The target was a nitrogen regulatory protein from Eubacteriales.

Target sequence: MDILVKKEKIFDNIVAVSGTKKEAIRTISRLCAKQTMLDATQLEEAFWKREEWDSTGCGEGIAIPHAIIKEIDEVQLFIVRFRYPIEWESFDDKKVDIAFAIIAPEEKRQEKYLVFLSRLARKLVDEKFIANFRNCRSTEAVYQYVKNELE

Starting minibinder sequence: NDYYEYEDEVEYYKDGNTSLIYITVYRVDIETGERTKVAVIVYKHSKSGDEPFLFLKIYRVRQ

This is the structural model for those sequences.
Amino acid sequence: MDILVKKEKIFDNIVAVSGTKKEAIRTISRLCAKQTMLDATQLEEAFWKREEWDSTGCGEGIAIPHAIIKEIDEVQLFIVRFRYPIEWESFDDKKVDIAFAIIAPEEKRQEKYLVFLSRLARKLVDEKFIANFRNCRSTEAVYQYVKNELE
Amino acid sequence: NDYYEYEDEVEYYKDGNTSLIYITVYRVDIETGERTKVAVIVYKHSKSGDEPFLFLKIYRVRQ
């Protein structure tokens, strides 16, 4: 099984200056750029293009910003835990403090990354997964827990 | 100890390039077998062309 969860793509105590969704997406994009050598502005535009259709806030303080990035070969998952909650539209009106950000290649074998996205989405509706995730006190704990659950 | 069941439905658009996948999520009470709908996961994606896209959305049901 391919491992898509990487410790260096997990970020804690991240501040989005204004606490707005726009600044949060900009911040996420800068973090992703550091790990991928992709242009941060291009990442921001791609995330925002998807976000504009319908919010990626999915309740319980979680958002799943995602985008197609033509320059990559594999799906990549980034986990960002914000120090302060973000104004990010969600059906339950809870502000967001966790983002599972996903970038995916244009089209290569869409079945493969759809399987991964399905597995992640199923965990995000599982109350036990969310509770245990929130009990992780460090990026190492997040990495170990999420790797164990998604693999 | 409740568990989850999933019902998948796939639709293909007439353009031959766009797929829509619904996953309805149920929580099942292990003692009684009672099923409660708790979420719908939606994927919509396009494989090719000049502007491929991916749309993922999770809709939770308030209980």

All structures and binding outcomes here were computed predictions, not measurements.

## Variant 1: Ile58 to Met

The binder's Ile58, in strand 4, rested against the target's Cys58, Ile64, Ala121 and Leu124. With Met in its place, the binder was predicted to underperform the starting design, which remained the running best. Met reached the target's Val125 but lost Ile64, suggesting that compact, branched Ile fitted this hydrophobic patch better.

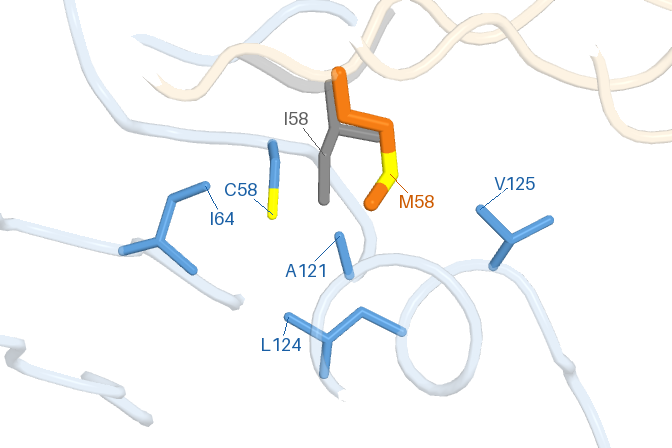
Ile58 (gray) to Met (orange), with the target's Cys58, Ile64, Ala121, Leu124 and Val125 in blue. The close-ups each come from a single predicted structure, whose polar contacts are dashed; the description keeps to bonds found in a majority of the models.

## Variant 2: Arg60 to Tyr

The binder's Arg60, in strand 4, hydrogen-bonded to the target's backbone at Cys58 and Leu124 and touched Phe91 and Val125. The variant carrying Tyr roughly matched the running best in predicted binding and was set aside. Tyr preserved the packing and the Leu124 hydrogen bond, which may have been enough.

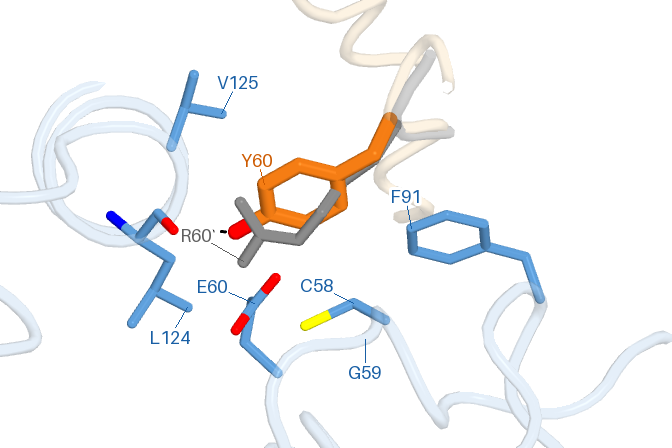
Arg60 to Tyr, with the target's Cys58, Phe91, Leu124 and Val125.

## Variant 3: Pro52 to Ala

Early in strand 4, the binder's Pro52 touched the target's Glu106. Its replacement with Ala registered as a predicted affinity gain and was carried forward. Ala kept that contact and added the target's Ile68, although the binder's Tyr43 lost two hydrogen bonds. Removing proline's rigid ring may have let the strand settle more favorably.

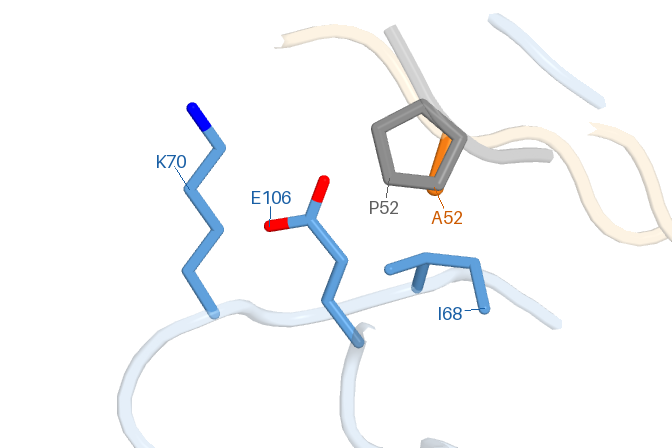
Pro52 to Ala, with the target's Ile68, Lys70 and Glu106.

## Variant 4: Phe55 to His and Leu56 to Ile

In binder strand 4, Phe55 lay against the target's Arg50 and Asp54. Neighboring Leu56 touched the target's Ile64, His66 and Leu117, and its backbone hydrogen-bonded to Arg50 and His66. Taking on His55 and Ile56 resulted in a predicted loss of binding, so neither was kept.

His hydrogen-bonded to the target's Arg50 and touched Trp53, while Ile retained Leu's contacts. However, the binder's Ala52 and Phe53 each lost some packing. The strand may have shifted, but neither replacement could be blamed alone.

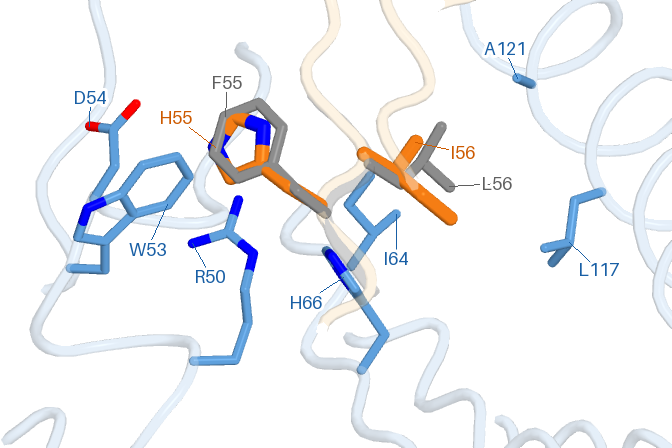
Phe55 to His and Leu56 to Ile, with the target's Arg50, Trp53, Ile64 and His66.

## Variant 5: Lys57 to His

The binder's Lys57, in strand 4, formed a salt bridge with the target's Asp54 and a hydrogen bond to the Ser55 backbone. His yielded a binder expected to grip about as firmly as the running best, and Lys stayed. His leaned on the target's Thr56 and Cys58 instead, perhaps offsetting the lost polar contacts.

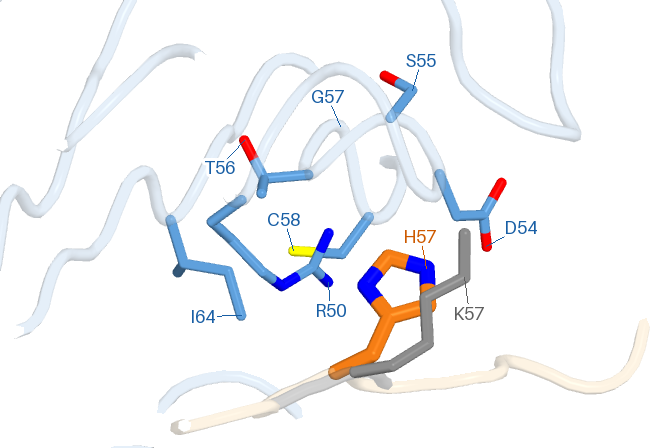
Lys57 to His, with the target's Asp54, Ser55, Thr56 and Cys58.

## Variant 6: Ile41 to Gln

In strand 3, the binder's Ile41 touched the target's Ala121 and Arg122. With Gln included, the binder tracked the running best closely in predicted binding, and Ile was retained. Gln touched only Ala121, but the binder's Lys44 and Leu54 gained packing that may have compensated.

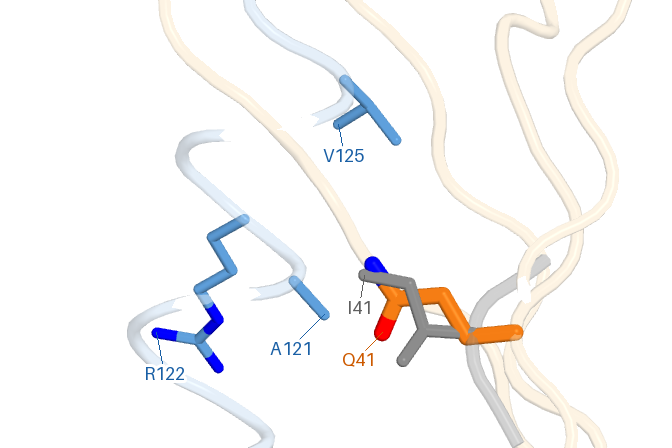
Ile41 to Gln, with the target's Ala121, Arg122 and Val125.

## Variant 7: Arg60 to Met

Met replaced the binder's Arg60, the hydrogen-bond partner of the target's backbone at Cys58 and Leu124. This variant fell far below the running best in predicted binding and was dropped. Met still touched the target's Phe91 and Val125 but made neither hydrogen bond. Since Tyr had preserved one, packing alone appeared insufficient.

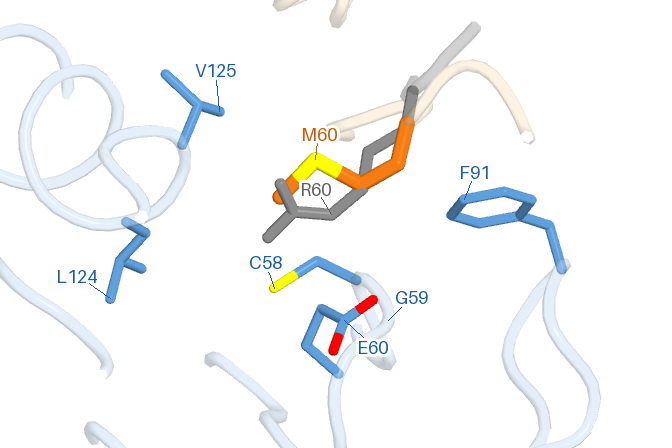
Arg60 to Met, with the target's Cys58, Phe91, Leu124 and Val125.

## Variant 8: Arg60 to Phe

Next, Phe replaced the same binder arginine, with its hydrogen bonds to the target's backbone. The prediction flagged a large affinity loss, and Arg stayed. No reliable bound arrangement emerged, so contacts could not be read. Phe is Tyr without the hydroxyl, which again pointed to a need for a hydrogen-bond donor.

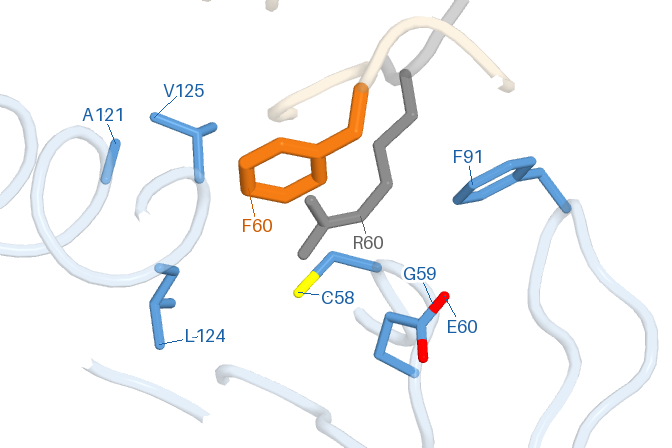
Arg60 to Phe, with the target's Cys58, Phe91, Leu124 and Val125.

## Variant 9: Tyr4 to Asp

In strand 1, the binder's Tyr4 rested on the target's Asp126 and hydrogen-bonded to the Glu127 backbone. Taking on Asp improved predicted binding, giving a new running best. Asp made no lasting contact with the target, while packing shifted around the target's Arg122 and Val125. The contacts did not explain the gain.

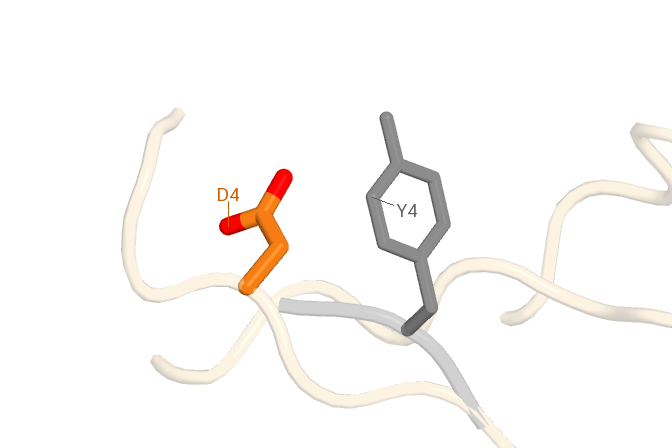
Tyr4 to Asp, with the old binder laid onto the new pose and no target residue close enough to draw.

## Variant 10: Leu54 to Val and Lys57 to Arg

In strand 4, the binder's Leu54 touched the target's His66, Ile68 and Leu117, while the binder's Lys57 bonded to the target's Asp54 and Ser55. Val and Arg together yielded a binder predicted to grip less firmly than the running best, and both were dropped.

Val touched the target's Ala67 and Ile68 but missed His66 and Leu117, and Arg kept only the Asp54 salt bridge. Val may have been too short, though its effect was not isolated.

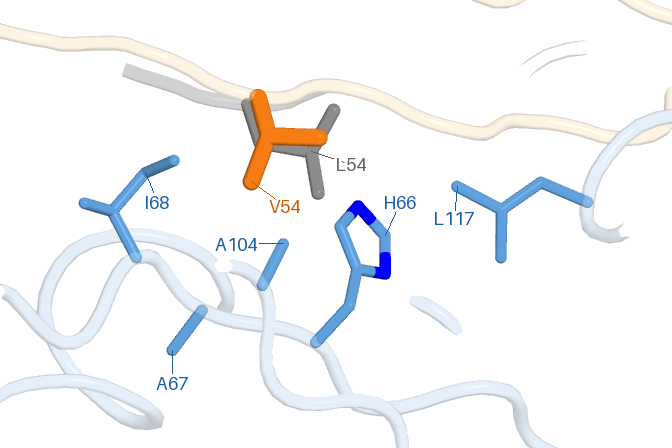
Leu54 to Val, with the target's His66, Ala67, Ile68 and Leu117.

## Variant 11: Leu56 to Pro and Arg60 to Ser

The binder's Leu56 bonded through its backbone to the target's Arg50 and His66, and Arg60 through its side chain to the target's Cys58 and Leu124. With Pro and Ser included, the binder was predicted to trail the running best by far and was discarded.

It could not be placed on the target with confidence. Pro lacks a backbone amide hydrogen and Ser lacks Arg's reach, so either could have broken hydrogen bonds.

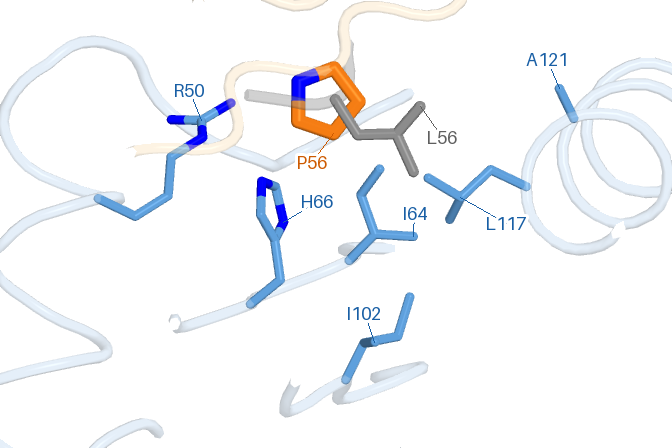
Leu56 to Pro, with the target's Arg50, Ile64 and His66.

## Variant 12: Ile21 to Leu

In strand 2, the binder's Ile21 touched the target's Leu114. The variant carrying Leu outperformed the running best in predicted binding and took its place. Leu kept the contact, the binder's Tyr12 joined it there, and the binder's Lys14 formed a salt bridge with the target's Glu111. The different branching may have seated this edge better against the target's helix.

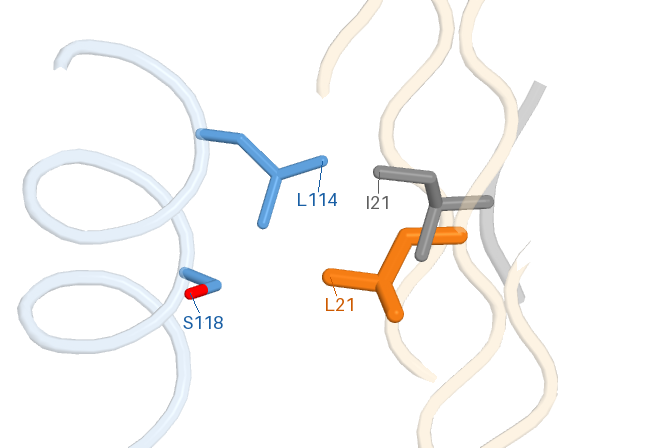
Ile21 to Leu, with the target's Leu114 and Ser118.

## Variant 13: Phe55 to Glu

The binder's Phe55 now lay against the target's Arg50 and Trp53. Its replacement with Glu registered as about neutral for predicted affinity and was not kept. Glu lost the ring's packing and sat near the target's like-charged Asp54. New contacts from the binder's Leu54 and Leu56 may have balanced the cost.

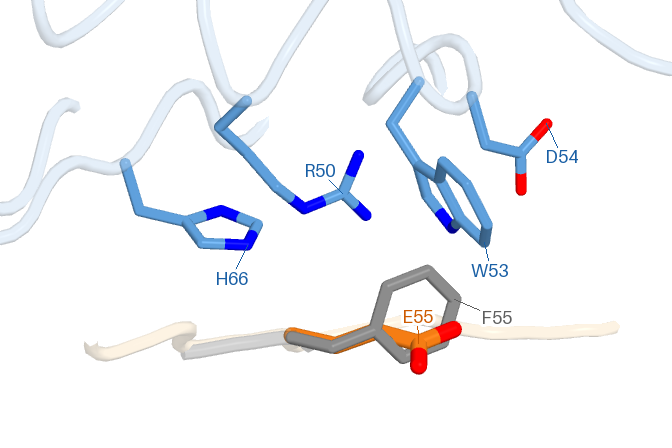
Phe55 to Glu, with the target's Arg50, Trp53 and Asp54.

## Variant 14: Asp2 to Tyr and Tyr13 to Asp

The binder's Asp2, in strand 1, formed a salt bridge with the target's Lys128, while Tyr13, in a binder loop, had no stable target contact. Taking on both replacements improved predicted binding over the running best, and both were kept.

Tyr2 lay against the target's Lys128 and hydrogen-bonded to Asp126, Glu127 and Lys128. The binder's Asp13 stayed unengaged, but its Thr18 gained contacts with the target's Glu111 and Leu114. The new hydrogen bonds plausibly helped, though neither replacement was tested alone.

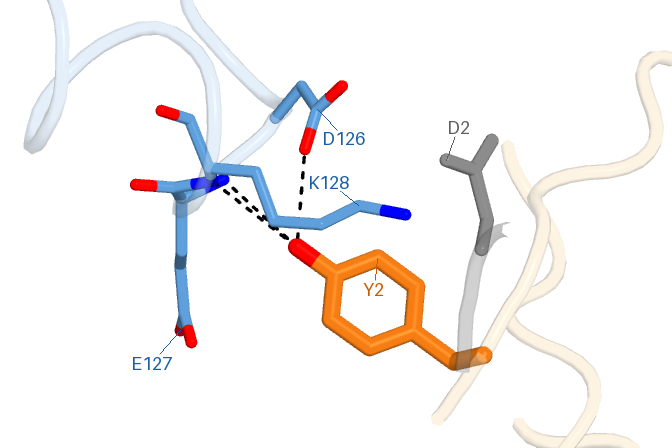
Asp2 to Tyr, with the old binder laid onto the new pose beside the target's Asp126, Glu127 and Lys128.

## Variant 15: Ile58 to Gln

The binder's Ile58 still sat among the target's Cys58, Ile64, Ala121 and Leu124. Gln yielded a binder predicted to grip far less firmly than the running best, so Ile stayed. Gln hydrogen-bonded to the target's Cys58 backbone and touched Phe91 and Val125 instead. Like Met, it lost Ile64, and its polar amide probably suited the hydrophobic patch even less.

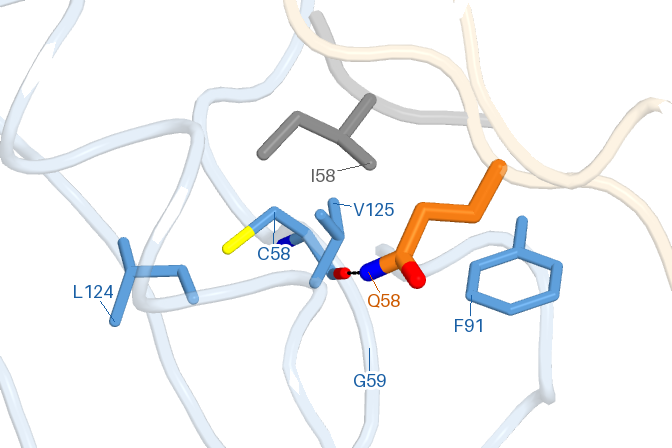
Ile58 to Gln, with the old binder laid onto the new pose beside the target's Cys58, Phe91, Leu124 and Val125.

## Variant 16: Tyr43 to Leu

In strand 3, the binder's Tyr43 touched the target's Leu114 and Leu117. With Leu included, predicted binding stayed close to that of the running best, and Tyr was retained. Leu reached both target leucines, suggesting that hydrophobic bulk sufficed without a ring or hydroxyl.

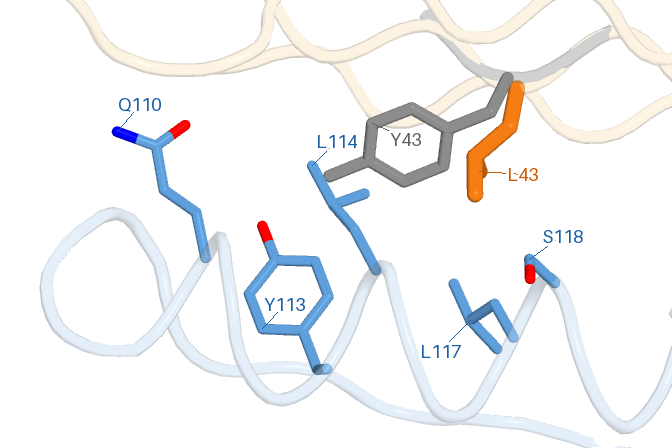
Tyr43 to Leu, with the target's Tyr113, Leu114 and Leu117.

## The resulting design

Variant 14 was the best overall, with far better predicted binding than the start. It carried Asp2 to Tyr, Tyr4 to Asp, Tyr13 to Asp, Ile21 to Leu and Pro52 to Ala.

Final sequence: NYYDEYEDEVEYDKDGNTSLLYITVYRVDIETGERTKVAVIVYKHSKSGDEAFLFLKIYRVRQ

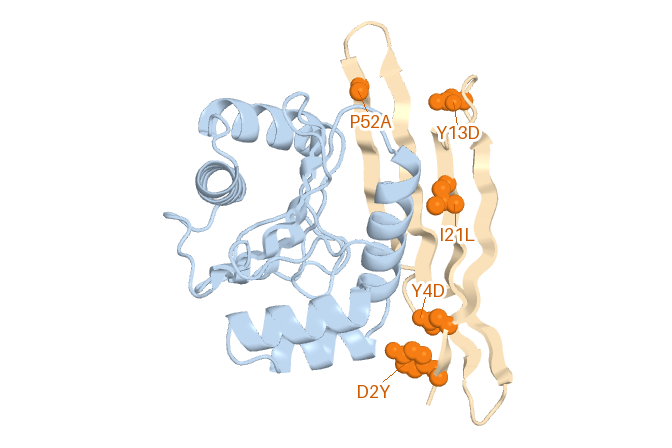
The final complex, with the target pale blue, the binder pale orange and side chains that differ from the start as orange spheres.

## What this target wanted

The predictions favored a binder anchored through strand 4. Position 58 did best with branched, hydrophobic Ile, and position 60 needed a long hydrogen-bond donor, Arg or Tyr, that reached the target's backbone. Leu was the safer choice at 54 and 56, although both were replaced only in pairs. Around this core, the predictions favored Ala52, Leu21, Asp4, and Tyr2 together with Asp13. The binder also tolerated Gln41, Leu43, Glu55 and His57, each on its own.

The predictions argued against Met or especially Gln at binder position 58, Met or Phe at 60, and the pairs His55 with Ile56, Val54 with Arg57, and Pro56 with Ser60.